# A nanobody against a Marchantiales C2 domain-containing protein

The target is a C2 domain-containing protein from Marchantiales, possibly a single domain of it: MVAETFDHLREMKPKMRAGELIIRLKRARHIKGHEFMCFGKANVFALLTIGGEKRKSKVITNGGTNPVFEEQLSFKIAEHVQFSLYSVMYLHLYDHDLRKDKLRGTVKIEVADLLQANQNDVPIQMFQVMHKDKPRGTVELGLTFIPSNRKAGALIKSP

The starting nanobody, numbered sequentially along its chain: QVQLQESGGGLVQPGGSLRLSCAASGSISSIDAMGWYRQPPGKQREWVATILSDGITGYADSVKGRFAISRDNAKNTVYLQMNDLKPEDTAVYYCNANRRLRFSWGQGTQVTVSS

Folding the sequences together gives this model.
């Protein structure tokens, strides 16, 4: 009775692992931009968010509708982060404007299973960009999660 | 859990065509995307094509215009039509299913393009 019950309780809820989430942002395609496309190409950047944290890509000058980033971004994930805040990563594509950046679309990426596993590598693949519930192009990116618990001297927590 | 079975590989002359098939079974109701990757001899696995659950497709630049990905939902099967094949298309081709970034892979099927 008692030992089997304790084993069951121990298995109730998977935990988010401390570690580093790495995003290999390759490019976007067919991103609808400024309605006057004959005036030139928009300057484009990506804003990645998870758990209230933000990472901004380089601005791609004249990236237009098919910006090429070829950039790596990363988040450090603390132990015991709140599941609902770290279950989804968002990638927002913006036109960079001198007055105000203009959102062109968003990718929603469910990362909970990646953050809970030992180590998963998501090769470069295509994700759909949405804006106001309509498809607005695609993004190609890969993801890697590297847990912090590799050796005796390595801390699970951030240094 | 998703199981994937590839077929359709083989030996073909340059300029020829092949059609690869990937039948999916198991827990297939929540798949976000299916696609094809390939591993050329001595090289890393590379993305070839993807079809999203809503039918949107995308291709690596090296195959765009020559390859076409499609899906038959009734058969739970994804196809890769490969036209105008070139020696550099020689590789083991892997079917892939992505469910919330959990990847299932097929066993691979060899495509050889030889003069």
């Amino acid at each position: 009775m008692v030992a089997e019950t304790f084993d069951h309780l121990r298995e109730m809820k998977p935990k988010m692992r401390a570690g580093e989430l790495i995003i290999r942002l390759k490019r976007a395609r067919h991103i609808k931009g400024h309605e006057f496309m004959c005036f030139g190409k928009a300057n484009v950047f990506a804003l990645l968010t998870i758990g209230g944290e933000k990472r901004k890509s380089k601005v791609i000058t004249n990236g237009g509708t098919n910006p090429v980033f070829e950039e790596q971004l990363s988040f450090k994930i603390a132990e015991h982060v709140q599941f609902s805040l770290y279950s989804v990563m968002y990638l927002h594509l913006y036109d960079h404007d001198l007055r105000k950046d203009k959102l062109r679309g968003t990718v929603k990426i469910e990362v909970a299973d990646l953050l809970q596993a030992n180590q998963n590598d998501v090769p470069i693949q295509m994700f759909q960009v949405m804006h106001k519930d309509k498809p607005r192009g695609t993004v190609e990116l890969g993801l890697t999660f590297i847990p912090s618990n590799r050796k005796a001297g390595a801390l699970i927590k951030s240094p | 859990q998703v199981q994937l079975q590839e077929s359709g590989g083989g030996l073909v002359q340059p300029g020829g065509s092949l059609r690869l098939s990937c039948a999916a079974s198991g827990s297939i109701s929540s798949i976000d995307a299916m696609g094809w990757y390939r591993q050329p001899p001595g090289k890393q696995r590379e993305w070839v094509a993807t079809i999203l659950s809503d039918g949107i497709t995308g291709y690596a630049d090296s195959v765009k215009g020559r390859f076409a990905i499609s899906r038959d939902n009734a058969k739970n099967t994804v196809y890769l039509q490969m036209n105008d094949l070139k020696p550099e298309d020689t590789a083991v081709y892997y079917c892939n299913a992505n469910r919330r970034l959990r990847f299932s892979w097929g066993q691979g099927t060899q495509v050889t393009v030889s003069s």

All structures, and all judgments that binding rises, falls or holds, are computed rather than measured.

## CDR2, CDR3 and the strand around target Q125

The first variant, N98D/R102K, is far less likely to bind than the starting nanobody, by the model. In the original CDR3, N98 grazes target Q125 and R102 rests against target D113. One swap adds a negative charge and the other shortens a positive side chain, but the variant cannot be placed reliably on the target, so neither can be singled out.

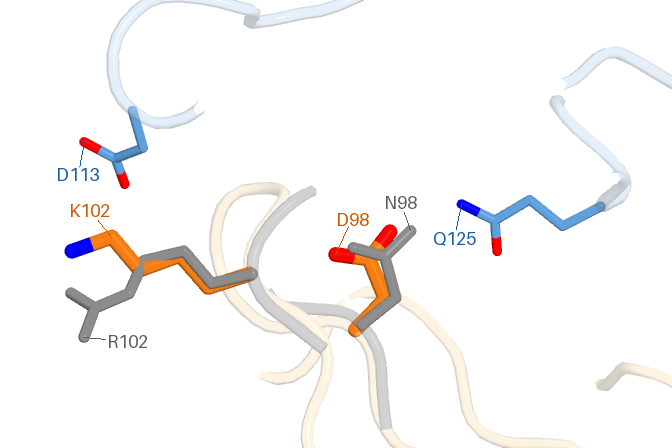
N98D/R102K laid onto the earlier pose near target D113 and Q125, with old side chains gray, new ones orange and target residues blue. Only one of the repeated predictions is pictured each time, with dashes for its possible hydrogen bonds; the text goes by what most predictions agree on, which may be fewer bonds.

With I56L/N98G, computed binding also drops steeply. I56 in CDR2 originally lies against target Q128 and P135. Leucine branches differently, while glycine removes the side chain beside target Q125 and may loosen CDR3. No dependable pose emerges to test either idea.

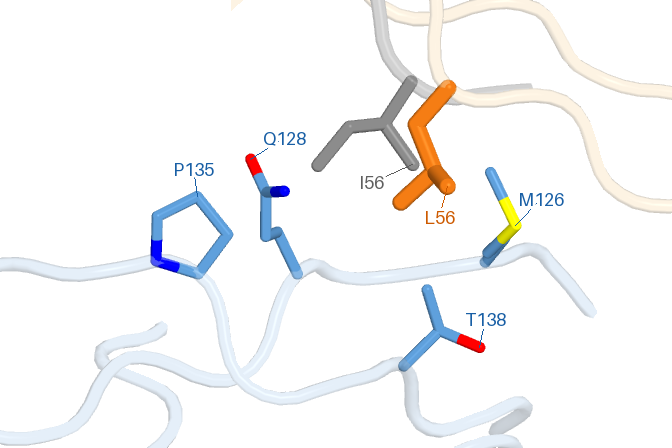
I56L with target M126, Q128, P135 and T138.

T57V/R100N lowers computed binding. CDR2 position 57 only brushes target M126 with either side chain. In CDR3, R100 forms a salt bridge with target E110, whereas neutral asparagine merely lies against it. The lost charge pair is the likelier cause.

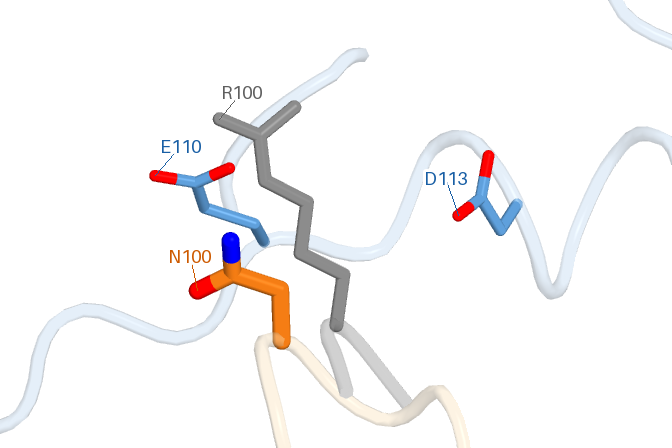
R100N with target E110 and D113.

The CDR2 pair T50Y/T57W makes binding much less likely in the model. T50 sits against target M126, which T57 just reaches. Two large aromatic side chains may crowd a space that accommodates threonines, although the variant has no trustworthy pose to confirm this.

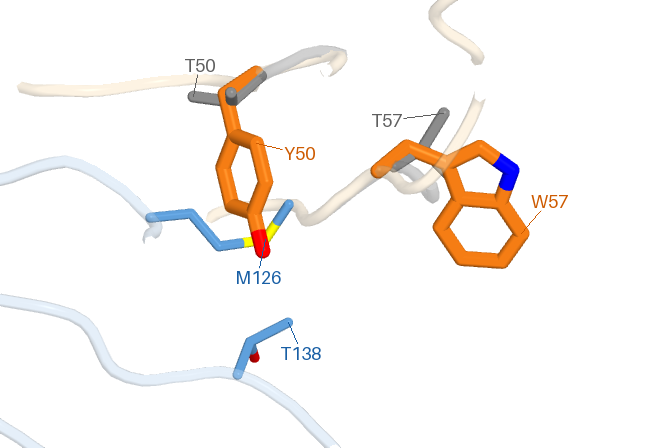
T50Y/T57W laid onto the earlier pose near target M126 and T138.

I56M/N98R raises computed binding and replaces the starting nanobody as the working design. Flexible M56 stays against target Q128 and trades target P135 for T138. The long R98 packs against target Q125 and F127, and hydrogen-bonds to Q125 and the backbone of target M126. Nearby, binder R100 gains packing with target E110 and a salt bridge to D113, and binder L101 reaches target L114. A closer fit of CDR3 plausibly helps, but the two swaps cannot be separated.

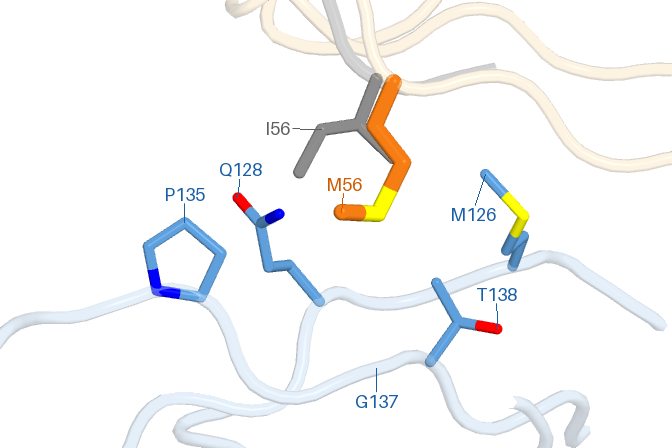
I56M with target M126, Q128, P135, G137 and T138.

## CDR3 and the loop around target P123

After R98N/F103L, computed binding goes up again. The restored N98 keeps packing and a hydrogen bond with target Q125 but gives up target M126 and F127. Like the phenylalanine before it, L103 lies against target V122 and P123. It leaves Q125 for target Q119, adding a hydrogen bond through its own backbone. The smaller leucine may suit this loop better, and arginine's extra contacts appear dispensable. The working design now carries I56M/F103L.

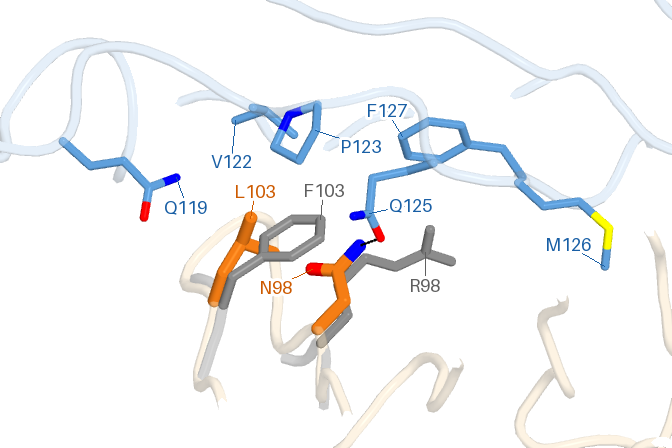
R98N/F103L with target Q119, V122, P123, Q125, M126 and F127.

L52Y/L103M is far less likely to bind than this working design, by the model. L52 in CDR2 normally covers target M126 and Q128, while L103 meets the target loop. Tyrosine may be too bulky, or methionine a poorer fit than branched leucine. Without a reliable pose, the cause stays open.

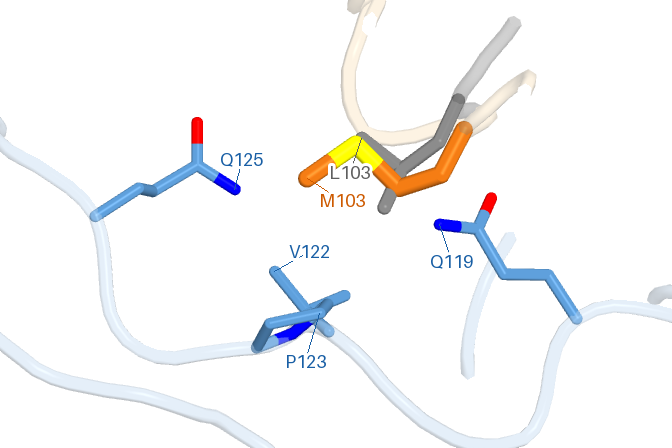
L103M with target Q119, V122, P123 and Q125.

## Around target E110 and D113

D54Y/R102E sends computed binding sharply down. In CDR2, tyrosine replaces the hydrogen bond to target Q128 with packing against Q128 and M130, and binder M56 picks up target G137. In CDR3, R102 forms a salt bridge with target D113 in the working design, whereas glutamate brings two negative charges together. Repulsion probably contributes, as may the lost hydrogen bond.

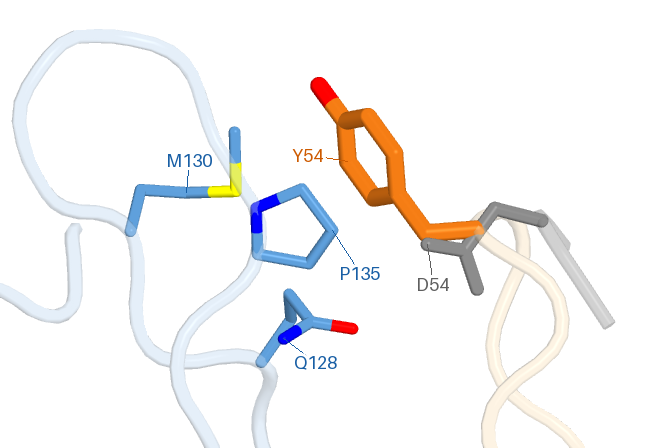
D54Y with target Q128, M130 and P135.

For Y59F/R100M, the model finds binding less likely. CDR2 position 59 hardly reaches target R29 with either ring. M100 rests against target E110 as arginine does, but lacks the complementary charge. Its neighbours also shift: binder L101 loses target V122, and binder L103 loses target P123 and its hydrogen bond to Q119. A new hydrogen bond from binder N96 to target Q125 apparently does not compensate.

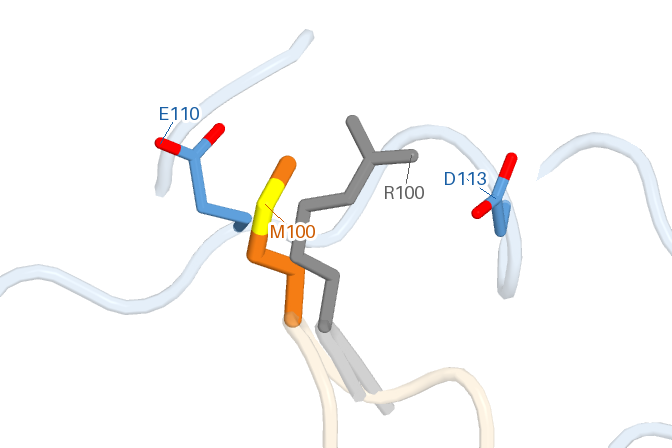
R100M with target E110 and D113.

Computed binding also falls with R100N/R102K. K102 preserves the salt bridge to target D113, but the short N100 scarcely reaches target E110. Binder L101 loses target L143, and binder L103 again loses its hydrogen bond to target Q119. Arginine at 100 may therefore help seat this whole stretch of CDR3.

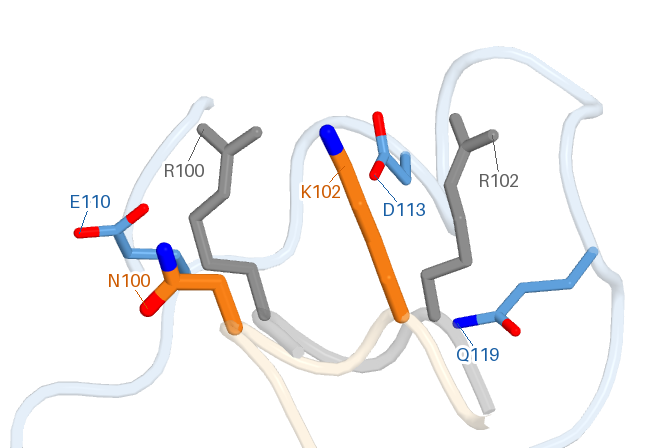
R100N/R102K with target E110, D113 and Q119.

N96R/R100N brings a large fall in computed binding. In the working design's CDR3, N96 lightly touches target Q125 and R100 lies against target E110. The variant has no convincing pose. Since the other variants containing R100N suffer less, a bulky, charged residue at 96 may add a penalty of its own.

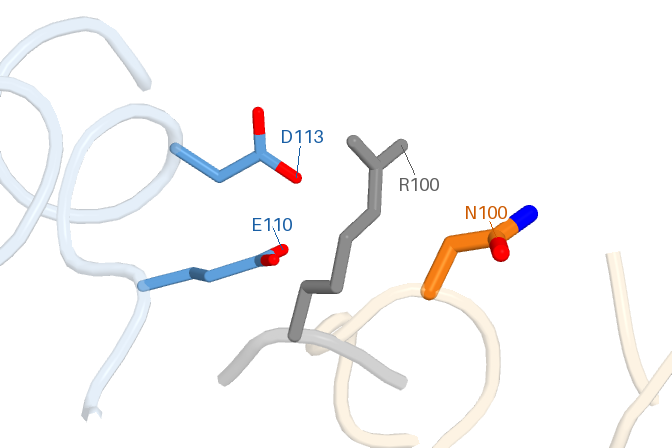
R100N laid onto the earlier pose near target E110 and D113.

## CDR1

I31F/M34V is more likely to bind, by the model, and both swaps join the working design. Neither CDR1 position makes a lasting contact with the target before or after, so contacts do not explain the gain. An effect on the nanobody's own packing or loop shape is possible.

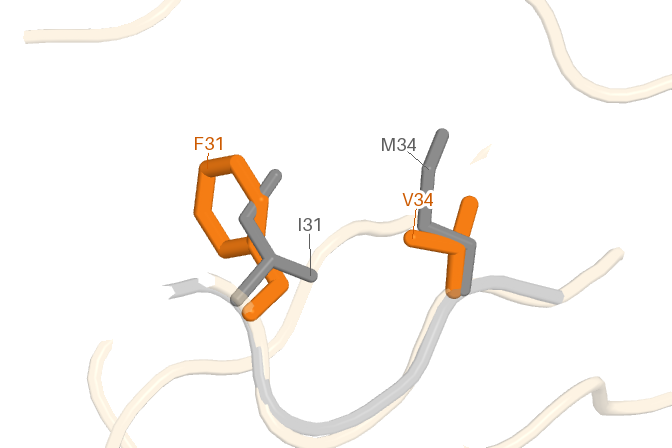
I31F/M34V, with no target residue close enough to be drawn.

## Around target I109, M126 and F127

With N96Y/L101N, computed binding goes down steeply. Position 96 still only grazes target Q125. L101, however, occupies a hydrophobic patch formed by target I109, V111, L114, V122, F127 and L143, and asparagine retains only I109 of these. N101 keeps the backbone hydrogen bond to target Q119, touches target E110 and hydrogen-bonds to its backbone, but this probably cannot repay the lost nonpolar burial. Contacts with target Q125 also rearrange: binder Y37 loses its hydrogen bond and N98 its packing, while binder W47 gains contact.

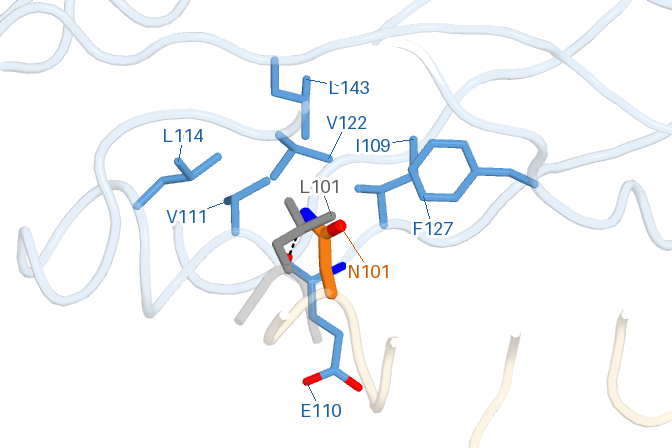
L101N with target I109, E110, V111, L114, V122, F127 and L143.

L52M/R102H leaves the nanobody less likely to bind in the model. M52 holds target M126 but loses Q128. Histidine, shorter than arginine and mostly neutral, makes only glancing contact with target D113 and no salt bridge. Either loss could account for the decline.

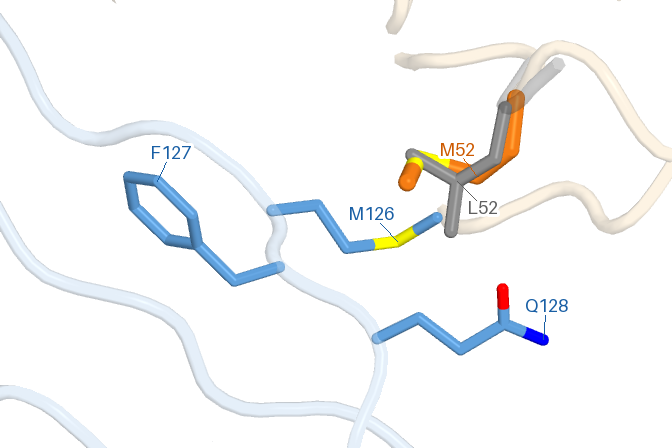
L52M with target M126, F127 and Q128.

T57R/L101K greatly reduces computed binding. T57 only skims target M126, whereas L101 fills the hydrophobic patch. No reliable pose is found, but burying a charged lysine there would be costly, consistent with the result for polar asparagine. Arginine at 57 may also contribute.

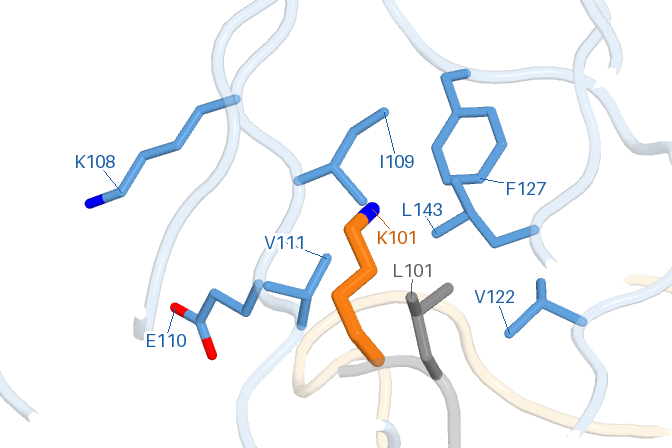
L101K with target K108, I109, E110, V111, V122, F127 and L143.

## The whole interface

The best design carries I31F/M34V/I56M/F103L. By the model, it is far more likely to bind than the starting nanobody, and its interface is predicted with confidence.

Its sequence: QVQLQESGGGLVQPGGSLRLSCAASGSISSFDAVGWYRQPPGKQREWVATILSDGMTGYADSVKGRFAISRDNAKNTVYLQMNDLKPEDTAVYYCNANRRLRLSWGQGTQVTVSS

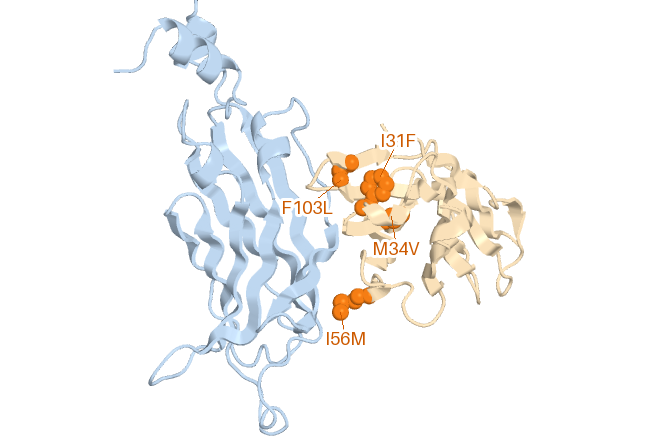
The final complex, with the target pale blue, the binder pale orange and side chains that differ from the start as orange spheres.

The predictions favor a CDR3 that alternates positive and nonpolar side chains. Binder R100 and R102 pair with target E110 and D113, L101 fills the target's hydrophobic patch, and L103 lies against target Q119, V122 and P123. Binder position 98 suits a side chain that hydrogen-bonds to target Q125, as asparagine and arginine both can.

In CDR2, modestly sized T50 and L52 cover target M126, D54 hydrogen-bonds to target Q128, and M56 meets target T138. The framework contacts, untested by swaps, place aromatic Y37 and W105 on target P123, W47 on target M126 and E140, and acidic D61 beside target R27 and R29. Binder F31 and V34 are favored as a pair despite making no steady contact.

The predictions argue against polar or charged residues at binder position 101, loss of positive charge at 100 or 102, aspartate or glycine at 98, and bulky replacements at 50, 52, 54 or 96. Each of these warnings is an inference from swaps made in pairs.